Engineer: A protein surface that mixes oily side chains with charged and polar ones poses a chemical problem: how does a binder cover the first kind without stranding the second away from water? Our target is the phosphocarrier protein HPr from Paenibacillus, and the starting design is a 67-residue minibinder.

Target: MVTEGVTVRCQAGLHTRPAKLFALAAQRFRADITVEFEGRQAKGKSIISLLQLGAPKGSRLWVSAEGEDEREAVRALCELLRGCE

Starting binder: SRRERREARADRMFFAFLDALDSDPERAKRILEALRRRLRGERSSFLLRGLRLLERFFAEAERRRAQ

Backbone model:
């Protein structure tokens, strides 16, 4: 299992479009993906789960992945959160 | 599990809604109405909270288009 902390730079935080892009990207990986914000967890491949985190811009999230492509998944998903606008 | 399958189905409809939200508002509205029907009588706070979020997003998108 790999875990990385990332600050959300998306203009509206982890809202409609960034959450959709995150979930779609996460679905490309075989690893199980979890996002944690303020002690709450979301399934990284589920848009419903991600939207309910309500993470605003500047939020510190923890992205975890467990599976054969876990390192690639965490790297790609954290880069997505850092670079989204 | 049966719970996981229900959540996965709802999640796919959420994706379809978001795909249509800005480019095809009539389709987005139809998907939202279908979700309301599917979740009628639903007791899961997770799914009901999700539906309320989509209703809010649709209203926000309508306001943006009215400007």
């Amino acid at each position: 299992m790999v875990t990385e902390g990332v600050t959300v730079r998306c203009q509206a935080g982890l809202h409609t479009r960034p959450a959709k892009l995150f979930a779609l990207a996460a679905q490309r990986f075989r690893a199980d993906i979890t996002v944690e914000f303020e002690g709450r967890q979301a399934k990284g491949k589920s848009i419903i789960s991600l939207l309910q985190l309500g993470a605003p811009k500047g939020s510190r999230l923890w992205v975890s992945a467990e599976g054969e492509d876990e390192r690639e998944a965490v790297r790609a998903l954290c880069e997505l959160l850092r670079g989204c606008e | 599990s049966r719970r996981e399958r229900r959540e996965a189905r709802a999640d796919r409809m959420f994706f379809a809604f978001l795909d249509a939200l800005d480019s095809d508002p009539e389709r987005a509205k139809r998907i939202l109405e279908a979700l309301r029907r599917r979740l009628r009588g639903e007791r899961s706070s997770f799914l009901l909270r999700g539906l309320r979020l989509l209703e809010r997003f649709f209203a926000e998108a309508e306001r943006r288009r009215a400007q």

Analyst: All structures and outcomes here are computed, and none comes from an experiment. At the outset, the binder has no reliably predicted position on HPr.

Engineer: What does the binder mutation F46→N do, in helix 3?

Analyst: It is predicted to be deleterious. An aromatic ring gives way to a small polar amide, but neither version docks convincingly, so contacts cannot explain the loss.

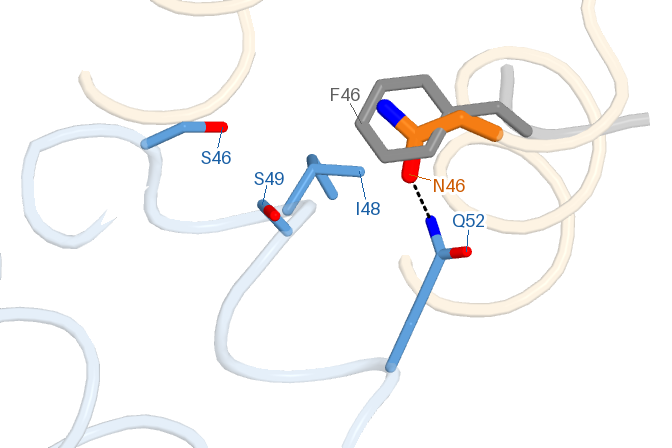
F46→N near target S46, I48, S49 and Q52, with the old side chain gray, the new one orange and target residues blue. Only one of the repeated predictions is pictured each time, with dashes for its possible hydrogen bonds; the discussion ignores those that don't recur across predictions.

Engineer: And D19→W, in helix 1?

Analyst: This candidate is inferior to the start by the score. It trades an acid for a bulky ring, and the placement stays too uncertain to interpret.

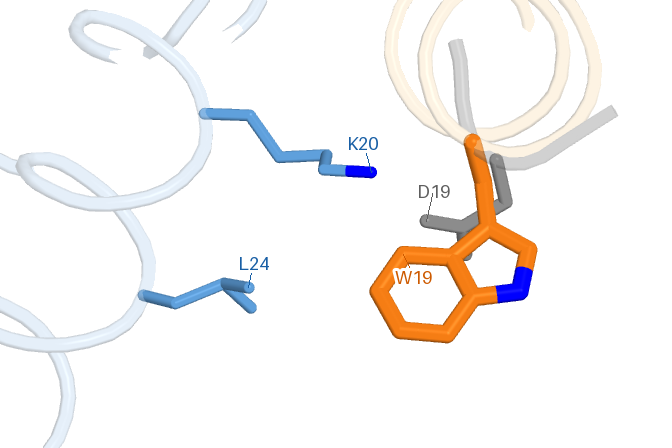
D19→W with target K20 and L24.

Engineer: How about F57→Q, in helix 3?

Analyst: The predicted effect is positive, making this the current lead. A credible docked arrangement emerges, with Q57 grazing the target's T16. An amide may suit that small polar neighbor better than a phenyl ring, though so light a contact is only a partial explanation.

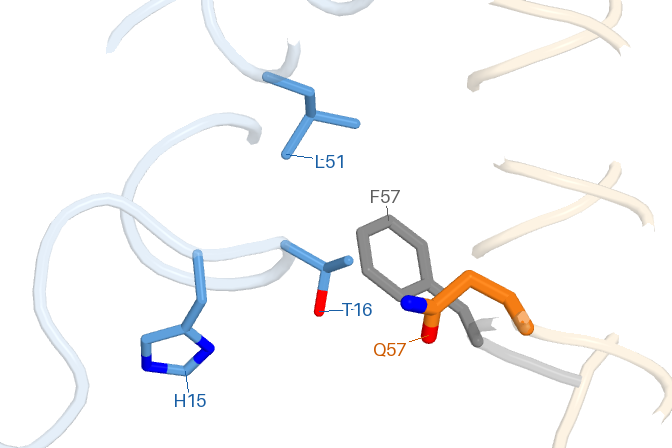
F57→Q with target H15, T16 and L51.

Engineer: What happens with R49→W, on the same helix?

Analyst: It is predicted to be strongly deleterious. The binder's R49 hydrogen-bonds to the target's Q52, whereas with tryptophan the docking becomes unreliable. The lost bond or the rigid bulk of the ring could be responsible.

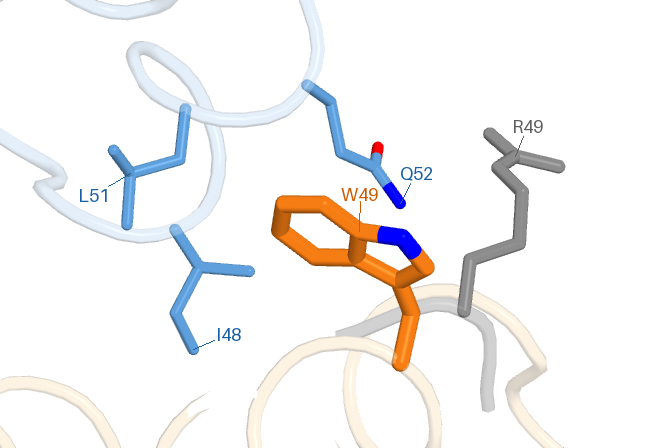
R49→W with target I48, L51 and Q52.

Engineer: And A10→K, in helix 1?

Analyst: The predicted effect is negative. Alanine just brushes the target's I48, and lysine leaves no dependable placement. A long, charged side chain is probably unwelcome beside that hydrophobic residue.

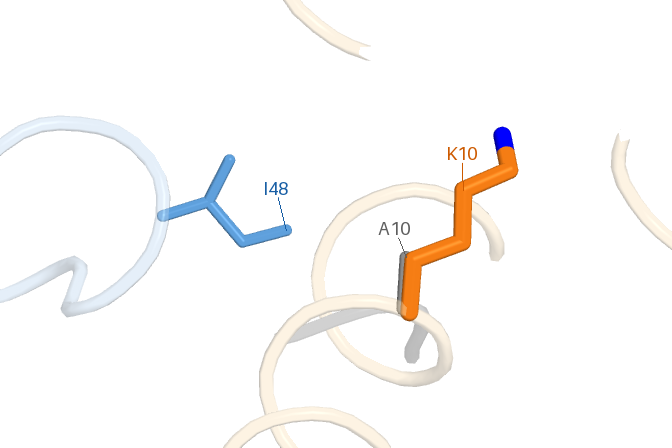
A10→K with target I48.

Engineer: What about G50→E, in helix 3?

Analyst: It is far inferior to the current lead by the score. Glycine lightly touches the target's I48 and Q52, and glutamate leaves the complex ill defined. Having no side chain, glycine may let the helix approach where a carboxylate would be crowded and short of water.

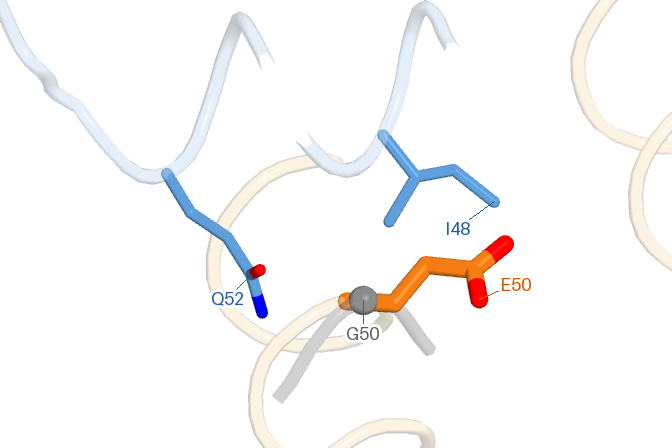
G50→E with target I48 and Q52.

Engineer: How does D19→K fare?

Analyst: The predicted effect is strongly negative. In the current lead, D19 forms a salt bridge with the target's K20. Lysine offers no trustworthy arrangement, plausibly because attraction turns into repulsion.

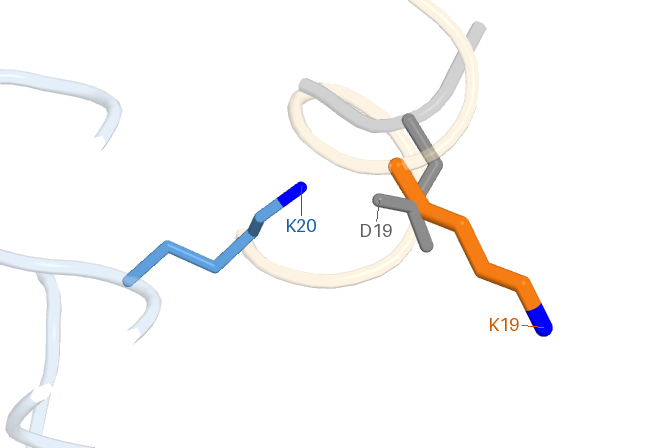
D19→K with target K20.

Engineer: And D19→W, now with Q57 present?

Analyst: It is predicted to be deleterious, though less severely than lysine. The salt bridge to the target's K20 goes, as does the reliable docking. The pattern suggests that removing the negative charge costs something and reversing it costs more.

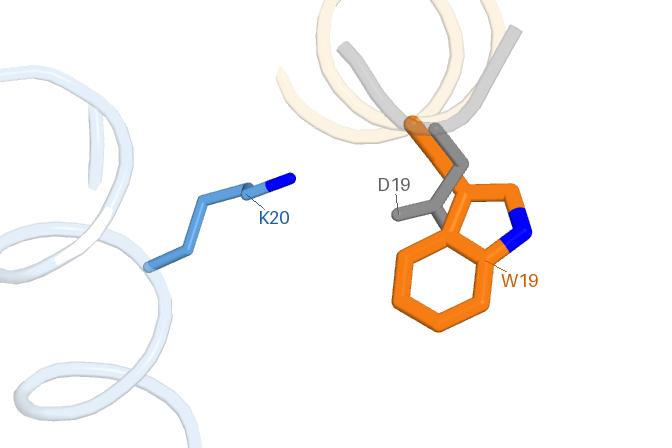
D19→W with target K20.

Engineer: What does F14→W do, in helix 1?

Analyst: That candidate is inferior by the score. Phenylalanine rests against the target's I48, while the tryptophan version has no clear position on HPr. Both are aromatic, so the larger ring may simply not fit.

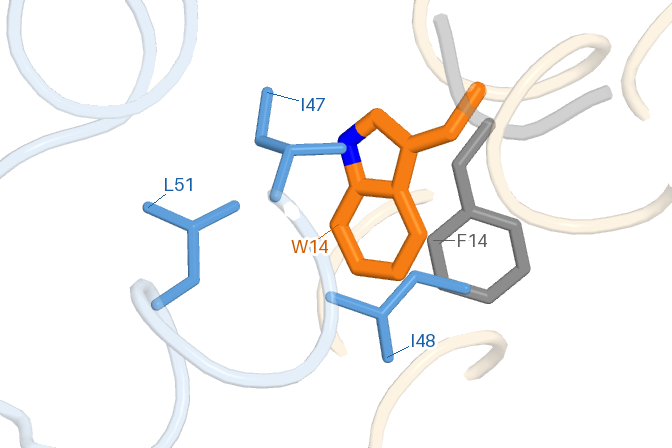
F14→W with target I47, I48 and L51.

Engineer: And its neighbor, F15→I?

Analyst: This mutation is predicted to be beneficial and joins Q57 in the current lead. Phenylalanine lies against the target's K20, A23, L24 and I47, whereas isoleucine keeps only K20 and I47. A compact hydrophobic side chain may let the helix seat better, even though it touches less.

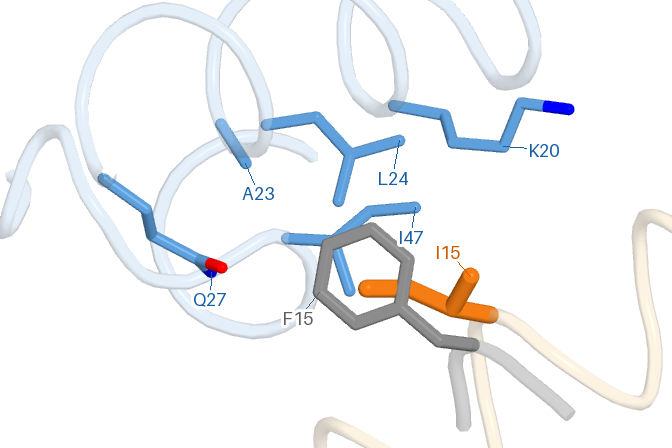
F15→I with target K20, A23, L24, Q27 and I47.

Engineer: What about A20→V, L35→Y and F46→L together, one in each helix?

Analyst: The combination is superior by the score, and all three are carried forward. Binder position 20 has no persistent contact with HPr before or after. Y35 reaches the target's I48, which L35 does not. Like phenylalanine, L46 nestles against the target's I48 and S49 and keeps a backbone hydrogen bond with Q52, but it no longer packs against Q52.

Elsewhere, the binder's F14 gains contact with the target's I47 and L51, while its D11 stops packing against I48. Fuller hydrophobic coverage might explain the gain, but no single mutation can take the credit.

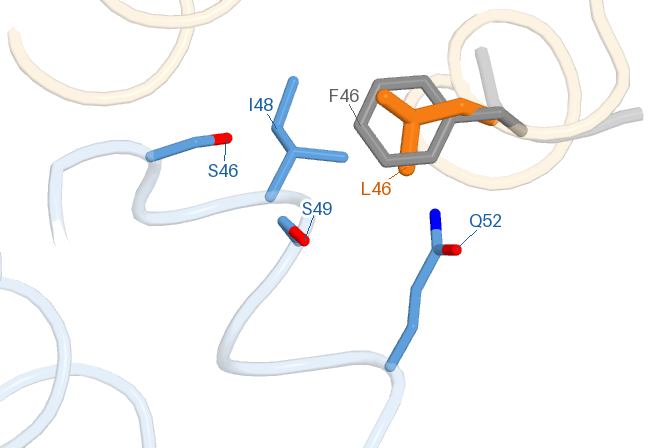
F46→L with target S46, I48, S49 and Q52.

Engineer: And S44→Q, in a loop, with R49→A and L53→F in helix 3?

Analyst: Their joint predicted effect is negative, so the current lead stands. Binder position 44 has no lasting target contact either way. A49 only skims the target's Q52, which arginine leans on, and F53 adds the target's T16 to leucine's contact with L51. The binder's D11 returns to I48, and L46 loses its backbone hydrogen bond with Q52. This candidate alone cannot assign the blame.

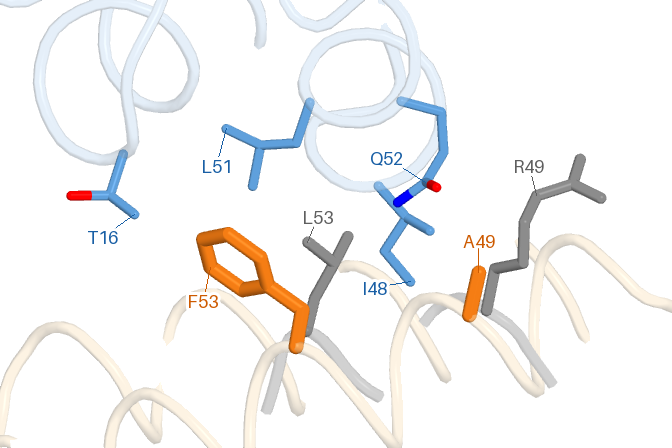
L53→F and R49→A with target T16, I48, L51 and Q52.

Engineer: What if we take L46→F, restoring the original residue?

Analyst: It is predicted to be beneficial, and the current lead now has F46. The ring covers the target's I48 and S49 as leucine does, while the backbone hydrogen bond with Q52 and the binder's Y35 contact with I48 both disappear. Those contacts do not explain the gain, though a broader ring may fit more snugly. The earlier improvement therefore seems to come from V20, Y35 or both.

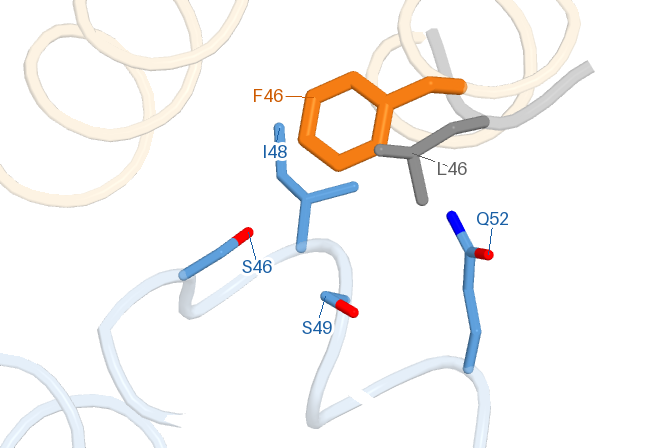
L46→F with target S46, I48, S49 and Q52.

Engineer: How does L53→F do alone?

Analyst: By the score, it is inferior. Either side chain meets the target's L51, but with phenylalanine the binder's Q57 loses its packing against the target's T16, and D11 presses on I48. The extra bulk may shift how the helices sit.

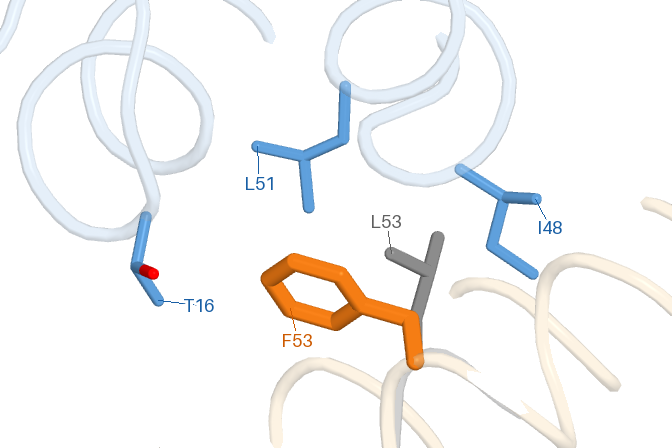
L53→F with target T16, I48 and L51.

Engineer: And L53→V?

Analyst: The predicted effect is negative and large. Valine still touches the target's L51, but the binder's I15 loses the target's I47, and D11 again packs against I48. Valine is shorter and less comfortable in a helix. With a larger and a smaller replacement both losing, leucine's shape seems to matter.

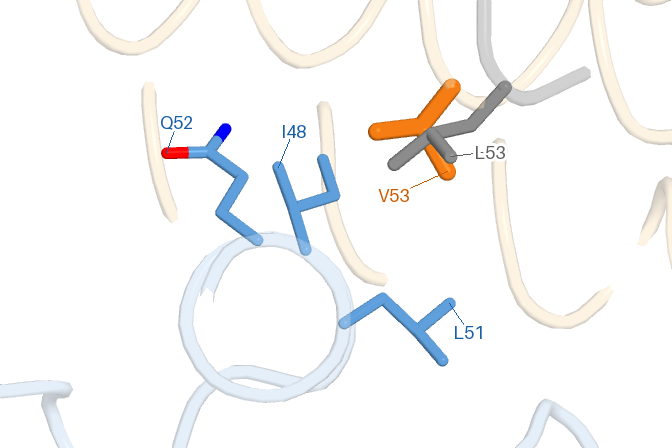
L53→V with target I48, L51 and Q52.

Engineer: What about R49→A by itself?

Analyst: It is superior by the score and is kept. Arginine in the current lead packs against the target's Q52, with its earlier hydrogen bond absent, and alanine preserves that packing. A small, helix-favoring residue seems sufficient, which suggests that tryptophan's problem is bulk. It also points to the other mutations as the trouble in the combination containing A49.

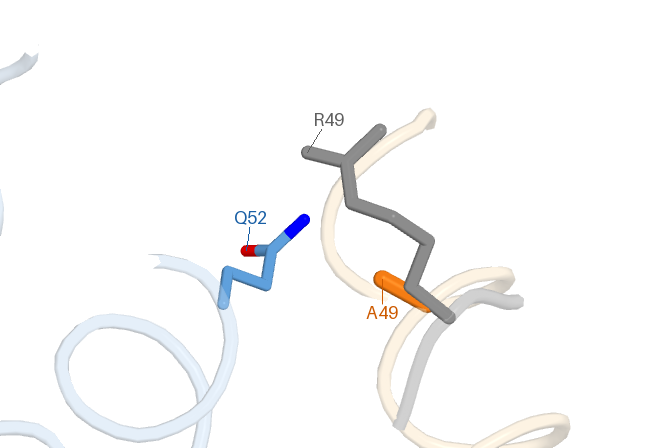
R49→A with target Q52.

Engineer: Which design is best overall?

Analyst: The one carrying F15→I, A20→V, L35→Y, R49→A and F57→Q. It is far superior to the start by the score, with a confidently predicted interface.

Final binder: SRRERREARADRMFIAFLDVLDSDPERAKRILEAYRRRLRGERSSFLLAGLRLLERQFAEAERRRAQ

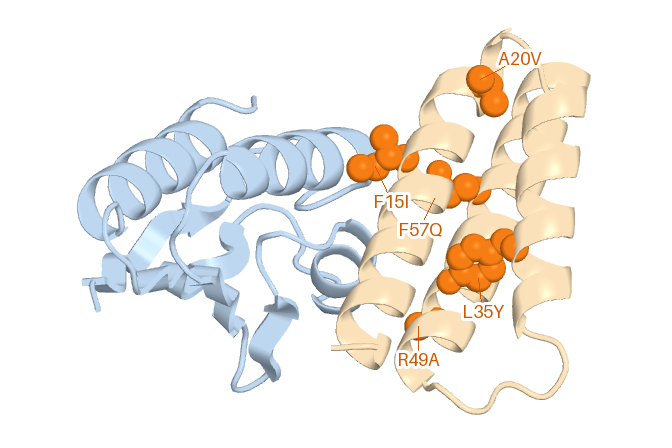
The whole final complex, with the target pale blue, the binder pale orange and side chains that differ from the start as orange spheres.

Engineer: So what does this target want from a binder?

Analyst: The predictions favor well-fitted hydrophobic side chains from helices 1 and 3 over the target's I47, I48 and L51. The binder's F14 covers all three, F46 meets I48 and S49, L53 meets L51, and I15 spans the target's K20, L24 and I47. Small residues are favored at binder positions 10, 49 and 50, and polar Q57 joins the binder's L18 against the target's T16.

Acids complete the modelled interface. The binder's D19 pairs with the target's K20, and E7 with K43, although the binder's R3 brings a like charge close to that lysine. The binder's D11 hydrogen-bonds to the target's S46 and to the backbone of I47 and I48. Of these charged positions, only 19 is tested by mutation.

The predictions disfavor losing that acid, placing long charged residues at binder positions 10 or 50, using tryptophan at 14 or 49, and making L53 larger or smaller. They reward fit and matched charge more than simply touching more of HPr.